Target, a ubiquitin-conjugating enzyme E2 from Bangiophyceae: MANVSRSKLRLMTDLKLMKQEPPEGCSASPLSDDNLFVWGATIFGPPDTAWEGGIYTLRLTFSEEYPDKPPRVRFTCDMFHPNVYQDGTLCLDIIQDHWSPIYTVNTILTSIQSLLTDPNPASPANPEAAHLFTTNKEAYKQKVRKIAQRSVEC

Starting design, a 72-residue minibinder: SKKERKEALKTLDEYEKKAEKILKKAIKKKAPKKEIDKWTLILGNIRKLKRIMDEIFNPAFVVRIVKKLIAN

Modelled complex:
Amino acid sequence: MANVSRSKLRLMTDLKLMKQEPPEGCSASPLSDDNLFVWGATIFGPPDTAWEGGIYTLRLTFSEEYPDKPPRVRFTCDMFHPNVYQDGTLCLDIIQDHWSPIYTVNTILTSIQSLLTDPNPASPANPEAAHLFTTNKEAYKQKVRKIAQRSVEC
Amino acid sequence: SKKERKEALKTLDEYEKKAEKILKKAIKKKAPKKEIDKWTLILGNIRKLKRIMDEIFNPAFVVRIVKKLIAN
């Protein structure tokens, strides 16, 4: 009898929930049926925002300590956002110091979608994006629109 | 489900043809850059959705997004 780890059981539950109750505006699944610990995710740009029409891709990487520890989360497309580092690494409190084991992949994705439109400029991962967000919203939106175009070209 | 994805792809094919026609007209009449960029984005969005449809668990939702994009 195969010994199924706690992390794998939880990832199976997260996948079942994603299939049965997919959140609006995002989708995620393991990249391969053979490895539940690496997922691809997609967040669709929210309507009536500068992100609209873009399709933003992420990689989620889980460890055997999941759900006690959060996954690592990285955008795999080009991004221009106050809380996203140049290498695509996401800065979000619920996947860092405010993680809770009760959070699911659905919770993570909906939180990221909300962060797209409601950045936290006080702790910037991207100082240029944070500066434009606070001082020149029209210039910020123009940069975001270019990112949206690049997201559908790849 | 496979049926939902197949129906979504059929509807996206129709939207793609509509967006292609609108973009071609906009380019021919030398419409403002904003209009051409809008329809380039919409067309790219539809084409990418068709490519990734097997990864989407809610096909009807993405079709509604495209319908809204085209209507605006």
């Amino acid at each position: 009898m195969a010994n199924v780890s706690r992390s794998k059981l939880r990832l199976m539950t997260d996948l079942k929930l994603m299939k049965q109750e997919p959140p609006e505006g995002c989708s995620a699944s393991p990249l391969s049926d053979d490895n539940l610990f690496v997922w691809g995710a997609t967040i669709f740009g929210p309507p009536d925002t500068a992100w609209e029409g873009g399709i933003y891709t992420l990689r989620l990487t889980f460890s055997e300590e999941y759900p006690d520890k959060p996954p690592r989360v990285r955008f795999t497309c080009d991004m221009f956002h106050p809380n996203v580092y140049q290498d695509g690494t996401l800065c979000l409190d619920i996947i860092q110091d405010h993680w809770s084991p009760i959070y699911t992949v659905n919770t993570i994705l909906t939180s990221i979608q909300s962060l797209l439109t409601d950045p936290n400029p006080a702790s910037p991962a991207n100082p240029e994006a944070a500066h434009l967000f606070t001082t020149n919203k029209e210039a910020y939106k123009q940069k975001v629109r270019k990112i949206a175009q690049r997201s559908v070209e790849c | 489900s496979k049926k939902e994805r197949k129906e979504a792809l059929k509807t996206l094919d129709e939207y793609e043809k509509k967006a292609e026609k609108i973009l071609k007209k906009a380019i021919k009449k030398k419409a403002p850059k904003k209009e051409i960029d809008k329809w380039t984005l919409i067309l790219g969005n539809i084409r990418k959705l068709k490519r990734i449809m097997d990864e989407i668990f809610n096909p009807a939702f993405v079709v509604r997004i495209v319908k809204k994009l085209i209507a605006n």

The site centred on the target's hydrophobic strand residues F44 and I55, beside loops carrying G45, D48, E52 and G53. Binder helix 2 reached the target helix bearing A148 and V152, the following loop lay near target M18 and S27, and binder helix 3 crossed target F44. All structures and outcomes here were computed predictions, untested by experiment.

## Round 1: G44V/K48L

In binder helix 2, G44 grazed target V152, while K48 lay against target I55 and V152 and hydrogen-bonded to the S151 backbone. With G44V/K48L included, the binder was predicted to fall far short of the starting sequence, which remained the working design. No reliable pose emerged, so neither replacement could be singled out as the cause.

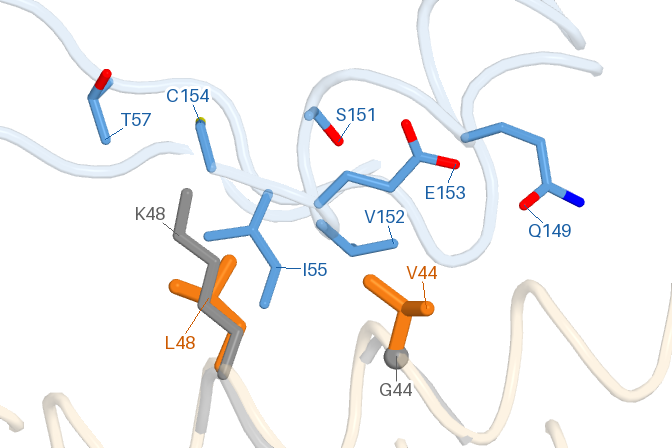
G44V/K48L laid onto the earlier pose near target I55, S151 and V152, with old side chains gray, new ones orange and target residues blue. Throughout, dashed lines are the polar contacts of just the one model drawn; the description keeps to bonds found in a majority of the models.

## Round 2: P32S/L41M

Binder loop residue P32 had no lasting target contact, whereas L41 in helix 2 touched target G53, A148, Q149 and V152. In predicted binding, the pair was a large step backward. The variant could not be placed with confidence. Losing proline's rigidity or leucine's branched shape might have mattered, but this round did not separate them.

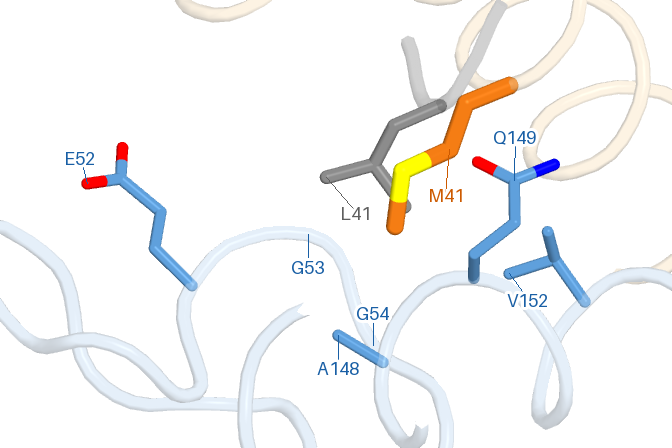
L41M near target G53, A148, Q149 and V152.

## Round 3: I65Y

I65, in binder helix 3, rested on target F44. The model suggested that I65Y enhanced recognition of the target, and it entered the working design. Tyrosine kept that contact, reached target G45 and G53, and hydrogen-bonded to both backbones. It probably suited this spot because its ring could cover a hydrophobic surface while its hydroxyl met the exposed backbone alongside.

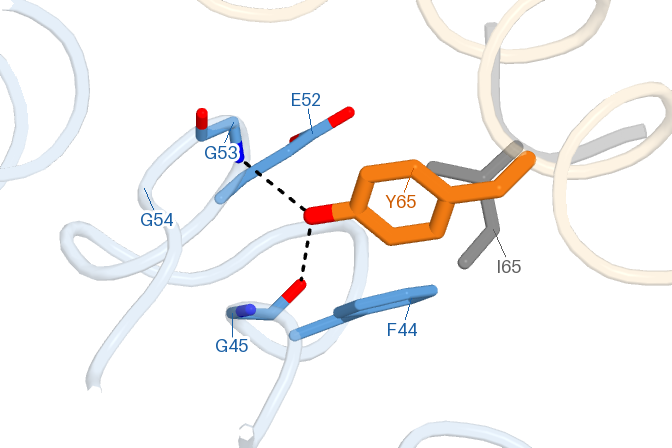
I65Y with target F44, G45 and G53.

## Round 4: Y65R

The binder's new Y65 linked target F44 with the G45 and G53 backbones. The computed outcome of Y65R for target engagement was a large loss, so tyrosine stayed. Arginine still touched target F44 and G53 and bonded to the G45 and G54 backbones, but binder V62 left target F44. Hydrogen bonds from a flexible, charged side chain apparently could not substitute for the aromatic ring's fit.

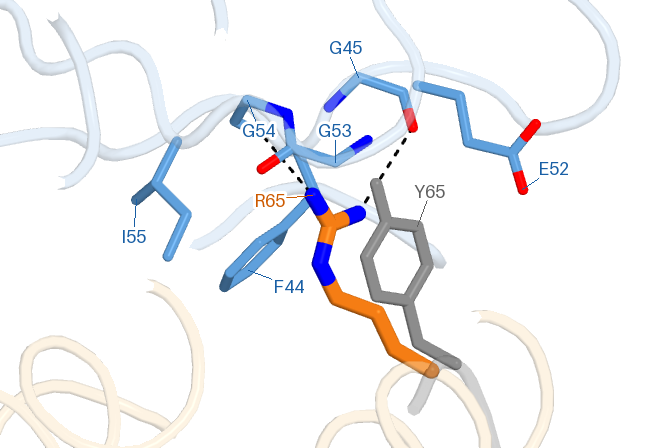
Y65R beside target F44, G45, G53 and G54.

## Round 5: G44L

G44, in binder helix 2, only brushed target V152. As long as G44L was present, the binder was expected to underperform the working design by a wide margin. Leucine settled against target V152, but binder L41 lost target A148 and V152, and binder Y65 lost its bond to target G45. The added bulk likely propped apart surfaces that glycine had let approach closely.

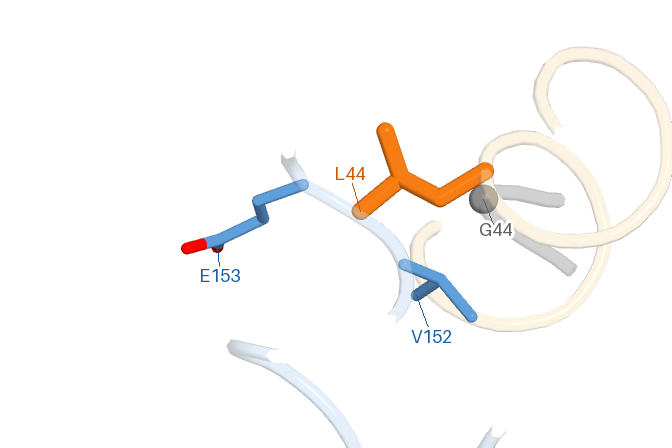
G44L facing target V152 and E153.

## Round 6: D37T/L41Q

On binder helix 2, D37 skimmed target Q149, and L41 sat against target G53, A148 and V152. For modelled binding, D37T/L41Q was a major setback. There was no dependable pose to inspect. A polar amide may have suited leucine's largely nonpolar surroundings poorly, although an effect of D37T could not be excluded.

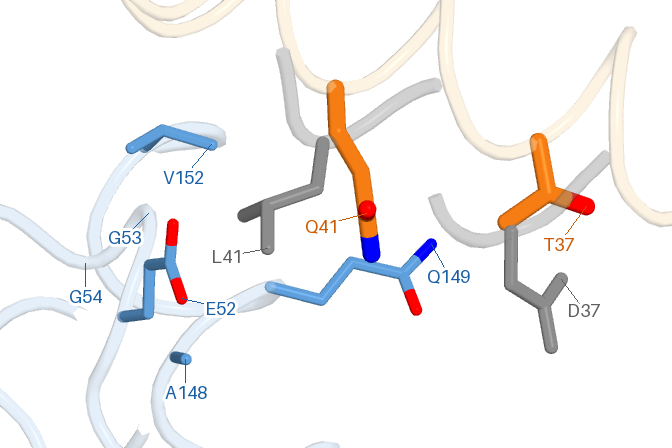
D37T/L41Q near target G53, A148, Q149 and V152.

## Round 7: E55Y/F61L

The backbone of binder loop residue E55 hydrogen-bonded to target S27, and F61 in binder helix 3 covered target E24, G25 and F44. Modelling indicated that the pair severely hindered recognition. The binder's position became uncertain, leaving open whether the larger loop residue, the missing ring in helix 3, or both were responsible.

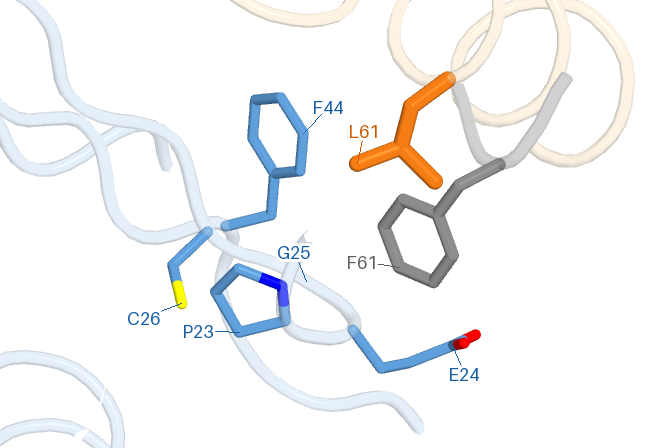
F61L beside target E24, G25 and F44.

## Round 8: I56M/F57W

In the binder loop, I56 made only glancing contact with target S27 and F44, while F57 lay on target L15, M18, K19 and S29. The predicted result for engagement was an improvement, and both replacements joined the working design.

Methionine fitted against target S27, T42 and F44. Tryptophan touched target M18, K19, P22 and S29 and hydrogen-bonded to the A28 backbone. Methionine's longer reach and tryptophan's ring NH could each have helped, but their contributions were not separated.

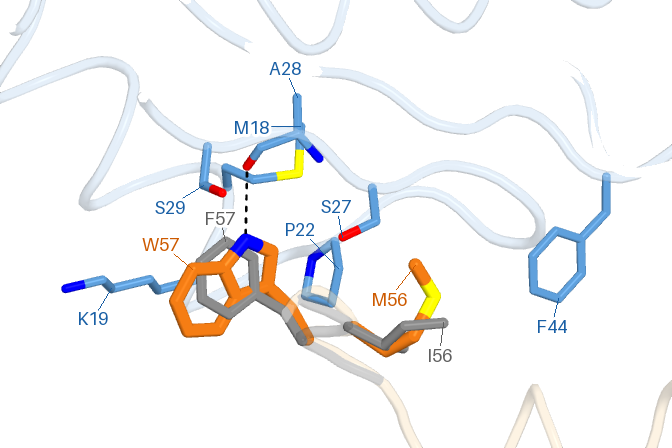
I56M/F57W with target M18, K19, S27, A28, S29 and F44.

## Round 9: Y65R

With the revised loop, binder Y65 still contacted target F44 and bonded to the G45 and G53 backbones. A binder carrying Y65R was predicted to trail far behind the working design. Arginine retained only the contact with target F44 and made neither hydrogen bond. This supported the inference that the position needed tyrosine's combination of ring and hydroxyl.

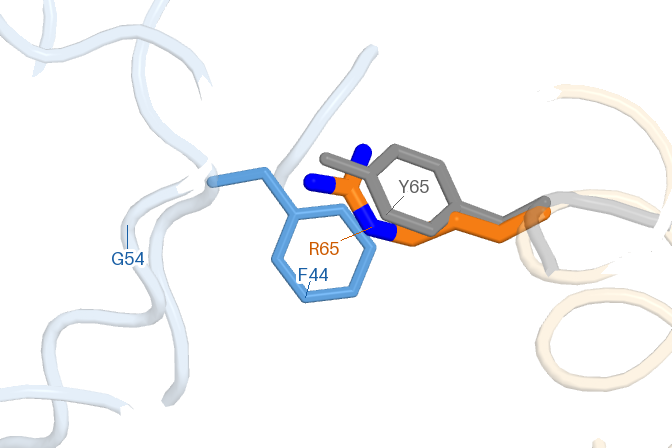
Y65R near target F44 and G54, with the old binder laid onto the new pose.

## Round 10: L49E

L49, in binder helix 2, leaned on target F44 and I55. In terms of expected binding, L49E was a long step backward. No trustworthy pose was obtained. A plausible reason was the cost of stripping water from a negative charge beside two hydrophobic side chains that could offer it no partner.

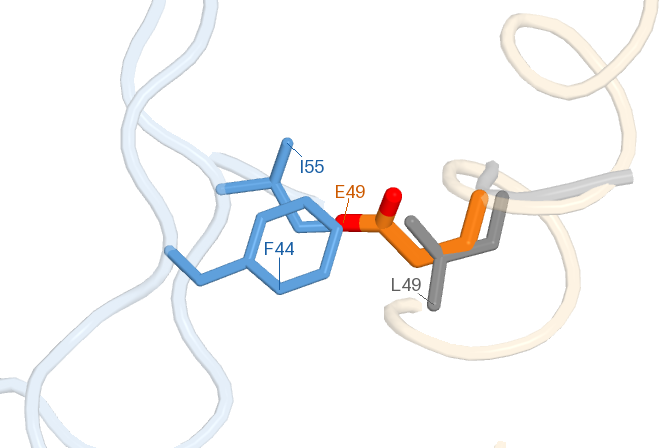
L49E laid onto the earlier pose beside target F44 and I55.

## Round 11: G44V

Binder G44 remained just within reach of target V152. The model suggested that G44V alone strongly impaired recognition. Valine contacted target V152, while binder L41 lost target G53 and V152 and binder V62 lost target F44. As with leucine, one local contact came at the expense of others, suggesting too little room for a bulky side chain.

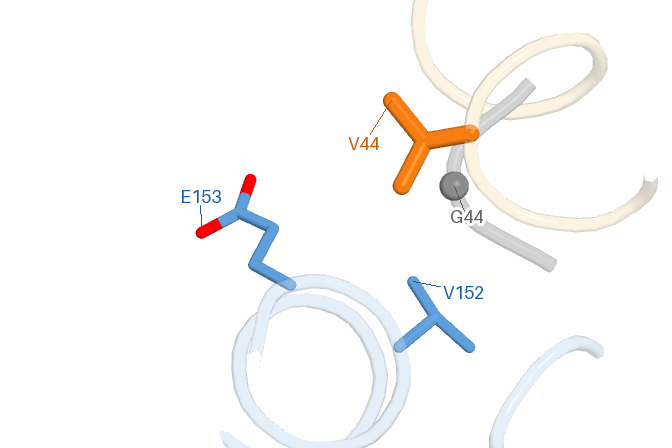
G44V opposite target V152 and E153.

## Round 12: N45E

N45, in binder helix 2, hydrogen-bonded to the backbone of target G53. The modelled effect of N45E on engagement was a heavy loss. Glutamate touched target G53, I55 and V152 without making that bond. Loop contacts also shifted, and binder W57 lost its bond to target A28. Asparagine can donate a hydrogen bond to a backbone carbonyl and charged glutamate cannot, which may explain the difference.

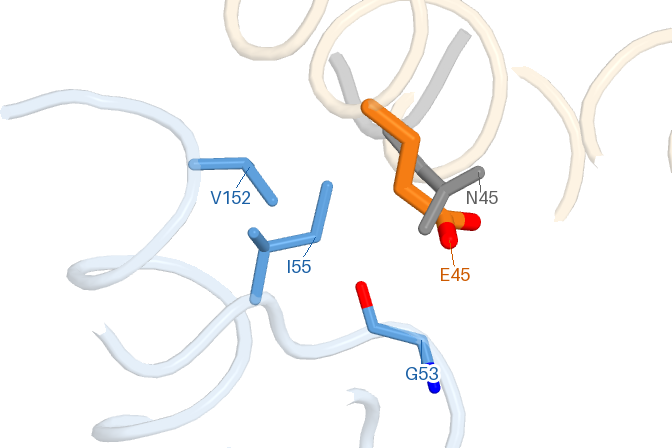
N45E among target G53, I55 and V152.

## Round 13: N45F/K48F

Binder N45 and K48 tied helix 2 to the backbones of target G53 and S151, respectively, with the lysine also lying along target I55 and V152. With both phenylalanines included, predicted binding was far weaker than for the working design. The complex had no well-defined arrangement. Neither ring could supply the original hydrogen bonds, and crowding was also possible, but the loss could not be assigned to one position.

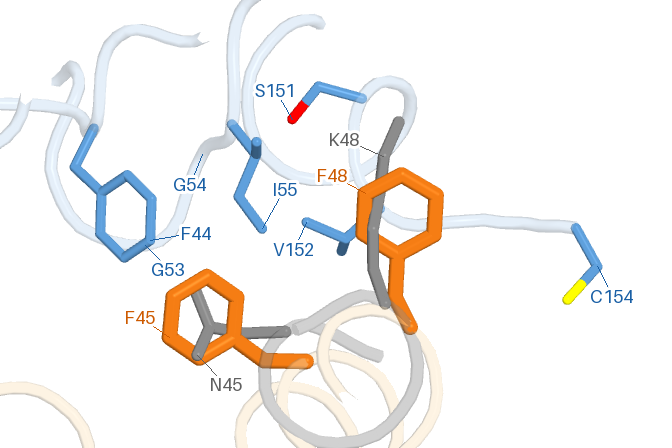
N45F/K48F near target G53, I55, S151 and V152.

## Round 14: R51K/M56V

R51 in binder helix 2 bonded to the backbone of target C154, and binder loop residue M56 contacted target S27, T42 and F44. In computed binding, the pair was a step backward and was not kept. Lysine scarcely reached target C154, and valine only grazed target S27, although binder K68 gained a salt bridge to target D48. Both replacements shortened a side chain, so lost reach at either position could have been responsible.

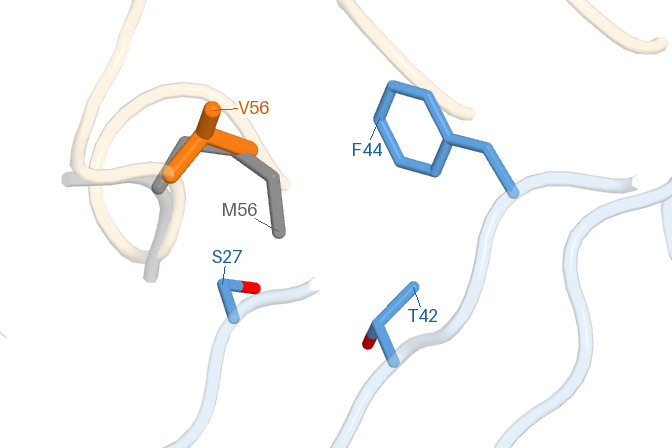
M56V beside target S27, T42 and F44.

## Round 15: L49S

L49 in binder helix 2 still rested against target F44 and I55. The model indicated that L49S enhanced recognition, and it was carried forward.

Serine itself hardly touched those residues. Instead, binder I52 met target F44, binder N45 met target I55, and binder M56 moved from target S27 to M18. Some contacts disappeared, including that of binder L41 with target V152. A small, neutral residue may have let its neighbours settle differently without the charge that glutamate had introduced, though the contacts alone did not establish this.

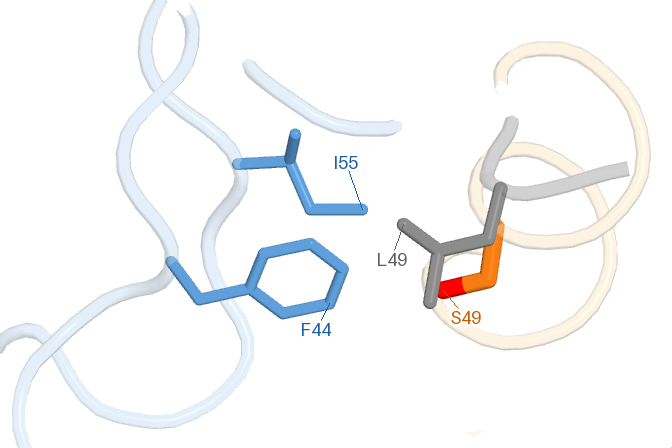
L49S next to target F44 and I55.

## Round 16: L41F

Binder L41 now touched target G53 and A148, and its backbone bonded to target Q149. The predicted outcome of L41F for engagement was essentially no change, so leucine stayed. Phenylalanine spread across target E52, G53, A148, Q149 and V152. Elsewhere, the binder loop regained target S27, but binder N45 lost target I55 and binder K48 lost target V152. The gains and losses may have cancelled out.

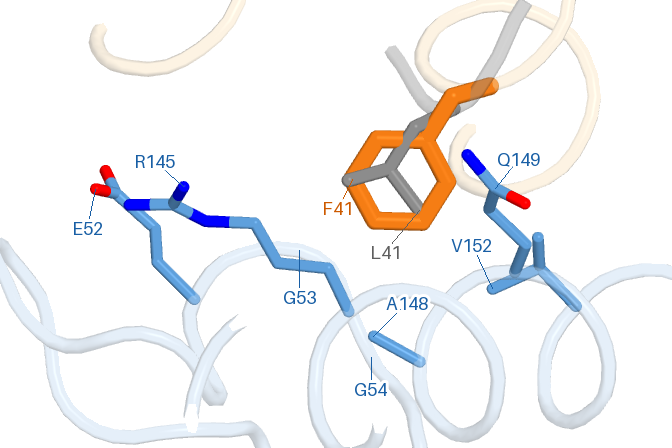
L41F with target E52, G53, A148, Q149 and V152.

## Round 17: L41M

The working design retained L41 against target G53 and A148. With L41M included, the binder was expected to track it closely, and the replacement was not adopted. Methionine contacted target G53, R145, A148 and Q149, suggesting that this position accepted several hydrophobic shapes. That cast suspicion on P32S in round 2, although the rest of the binder had changed since then.

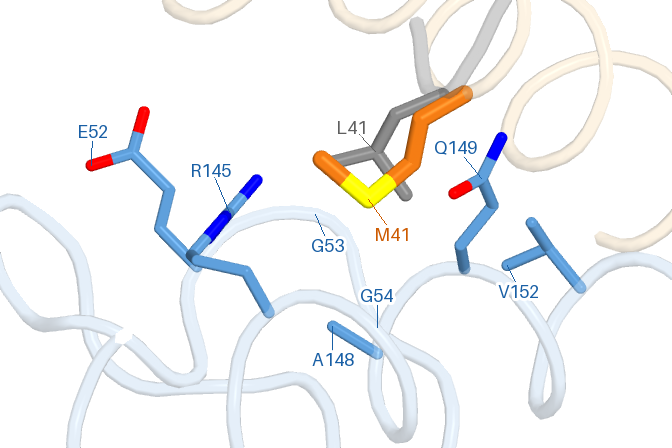
L41M among target G53, R145, A148 and Q149.

## Round 18: K68N

K68, in binder helix 3, lay on target P47 and formed salt bridges with target D48 and E52. In predicted binding, K68N was neither a gain nor a loss, and lysine was retained. Asparagine made just a hydrogen bond to target E52. The salt bridges probably added little net benefit, as is common where water competes for charged groups.

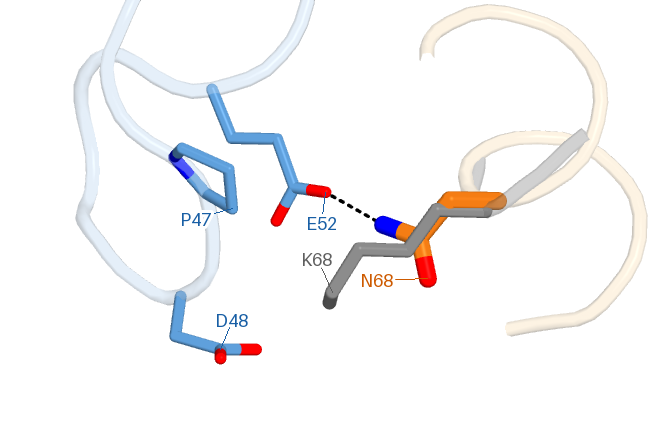
K68N near target P47, D48 and E52.

## The resulting design

The best design carried L49S/I56M/F57W/I65Y. It was predicted to bind far better than the start, and its interface was modelled with confidence.

Its sequence: SKKERKEALKTLDEYEKKAEKILKKAIKKKAPKKEIDKWTLILGNIRKSKRIMDEMWNPAFVVRYVKKLIAN

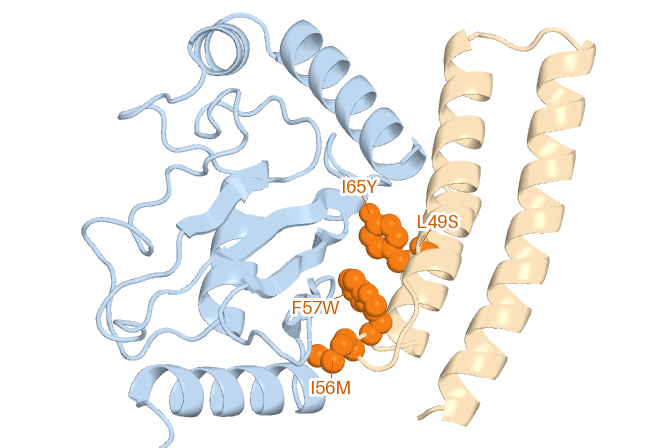
The whole final complex, with the target pale blue, the binder pale orange and the side chains of L49S/I56M/F57W/I65Y as orange spheres.

## What the predictions favoured

The predictions favoured covering target F44 while hydrogen-bonding to the nearby backbone. Binder Y65 did both, and binder I52, W57 and F61 also contacted target F44 in the final complex. The binder loop did best with the large, hydrophobic M56 and W57, although their partners varied between models. Methionine ended on target M18, K19 and S29, and tryptophan on target G25, C26, S27, T42 and F44.

Along binder helix 2, the preferred pattern was a hydrophobic residue at 41, glycine at 44, a hydrogen-bond donor such as asparagine at 45, and small, neutral serine at 49. Binder K48 and R51 reached the backbones of target S151 and C154, though neither was replaced alone. Binder position 68 tolerated losing its charge.

The replacements to avoid in the binder were valine or leucine at 44, glutamate at 45 or 49, and arginine at 65. Extra contact at one position was a poor guide to predicted binding unless the neighbouring residues also kept their fit.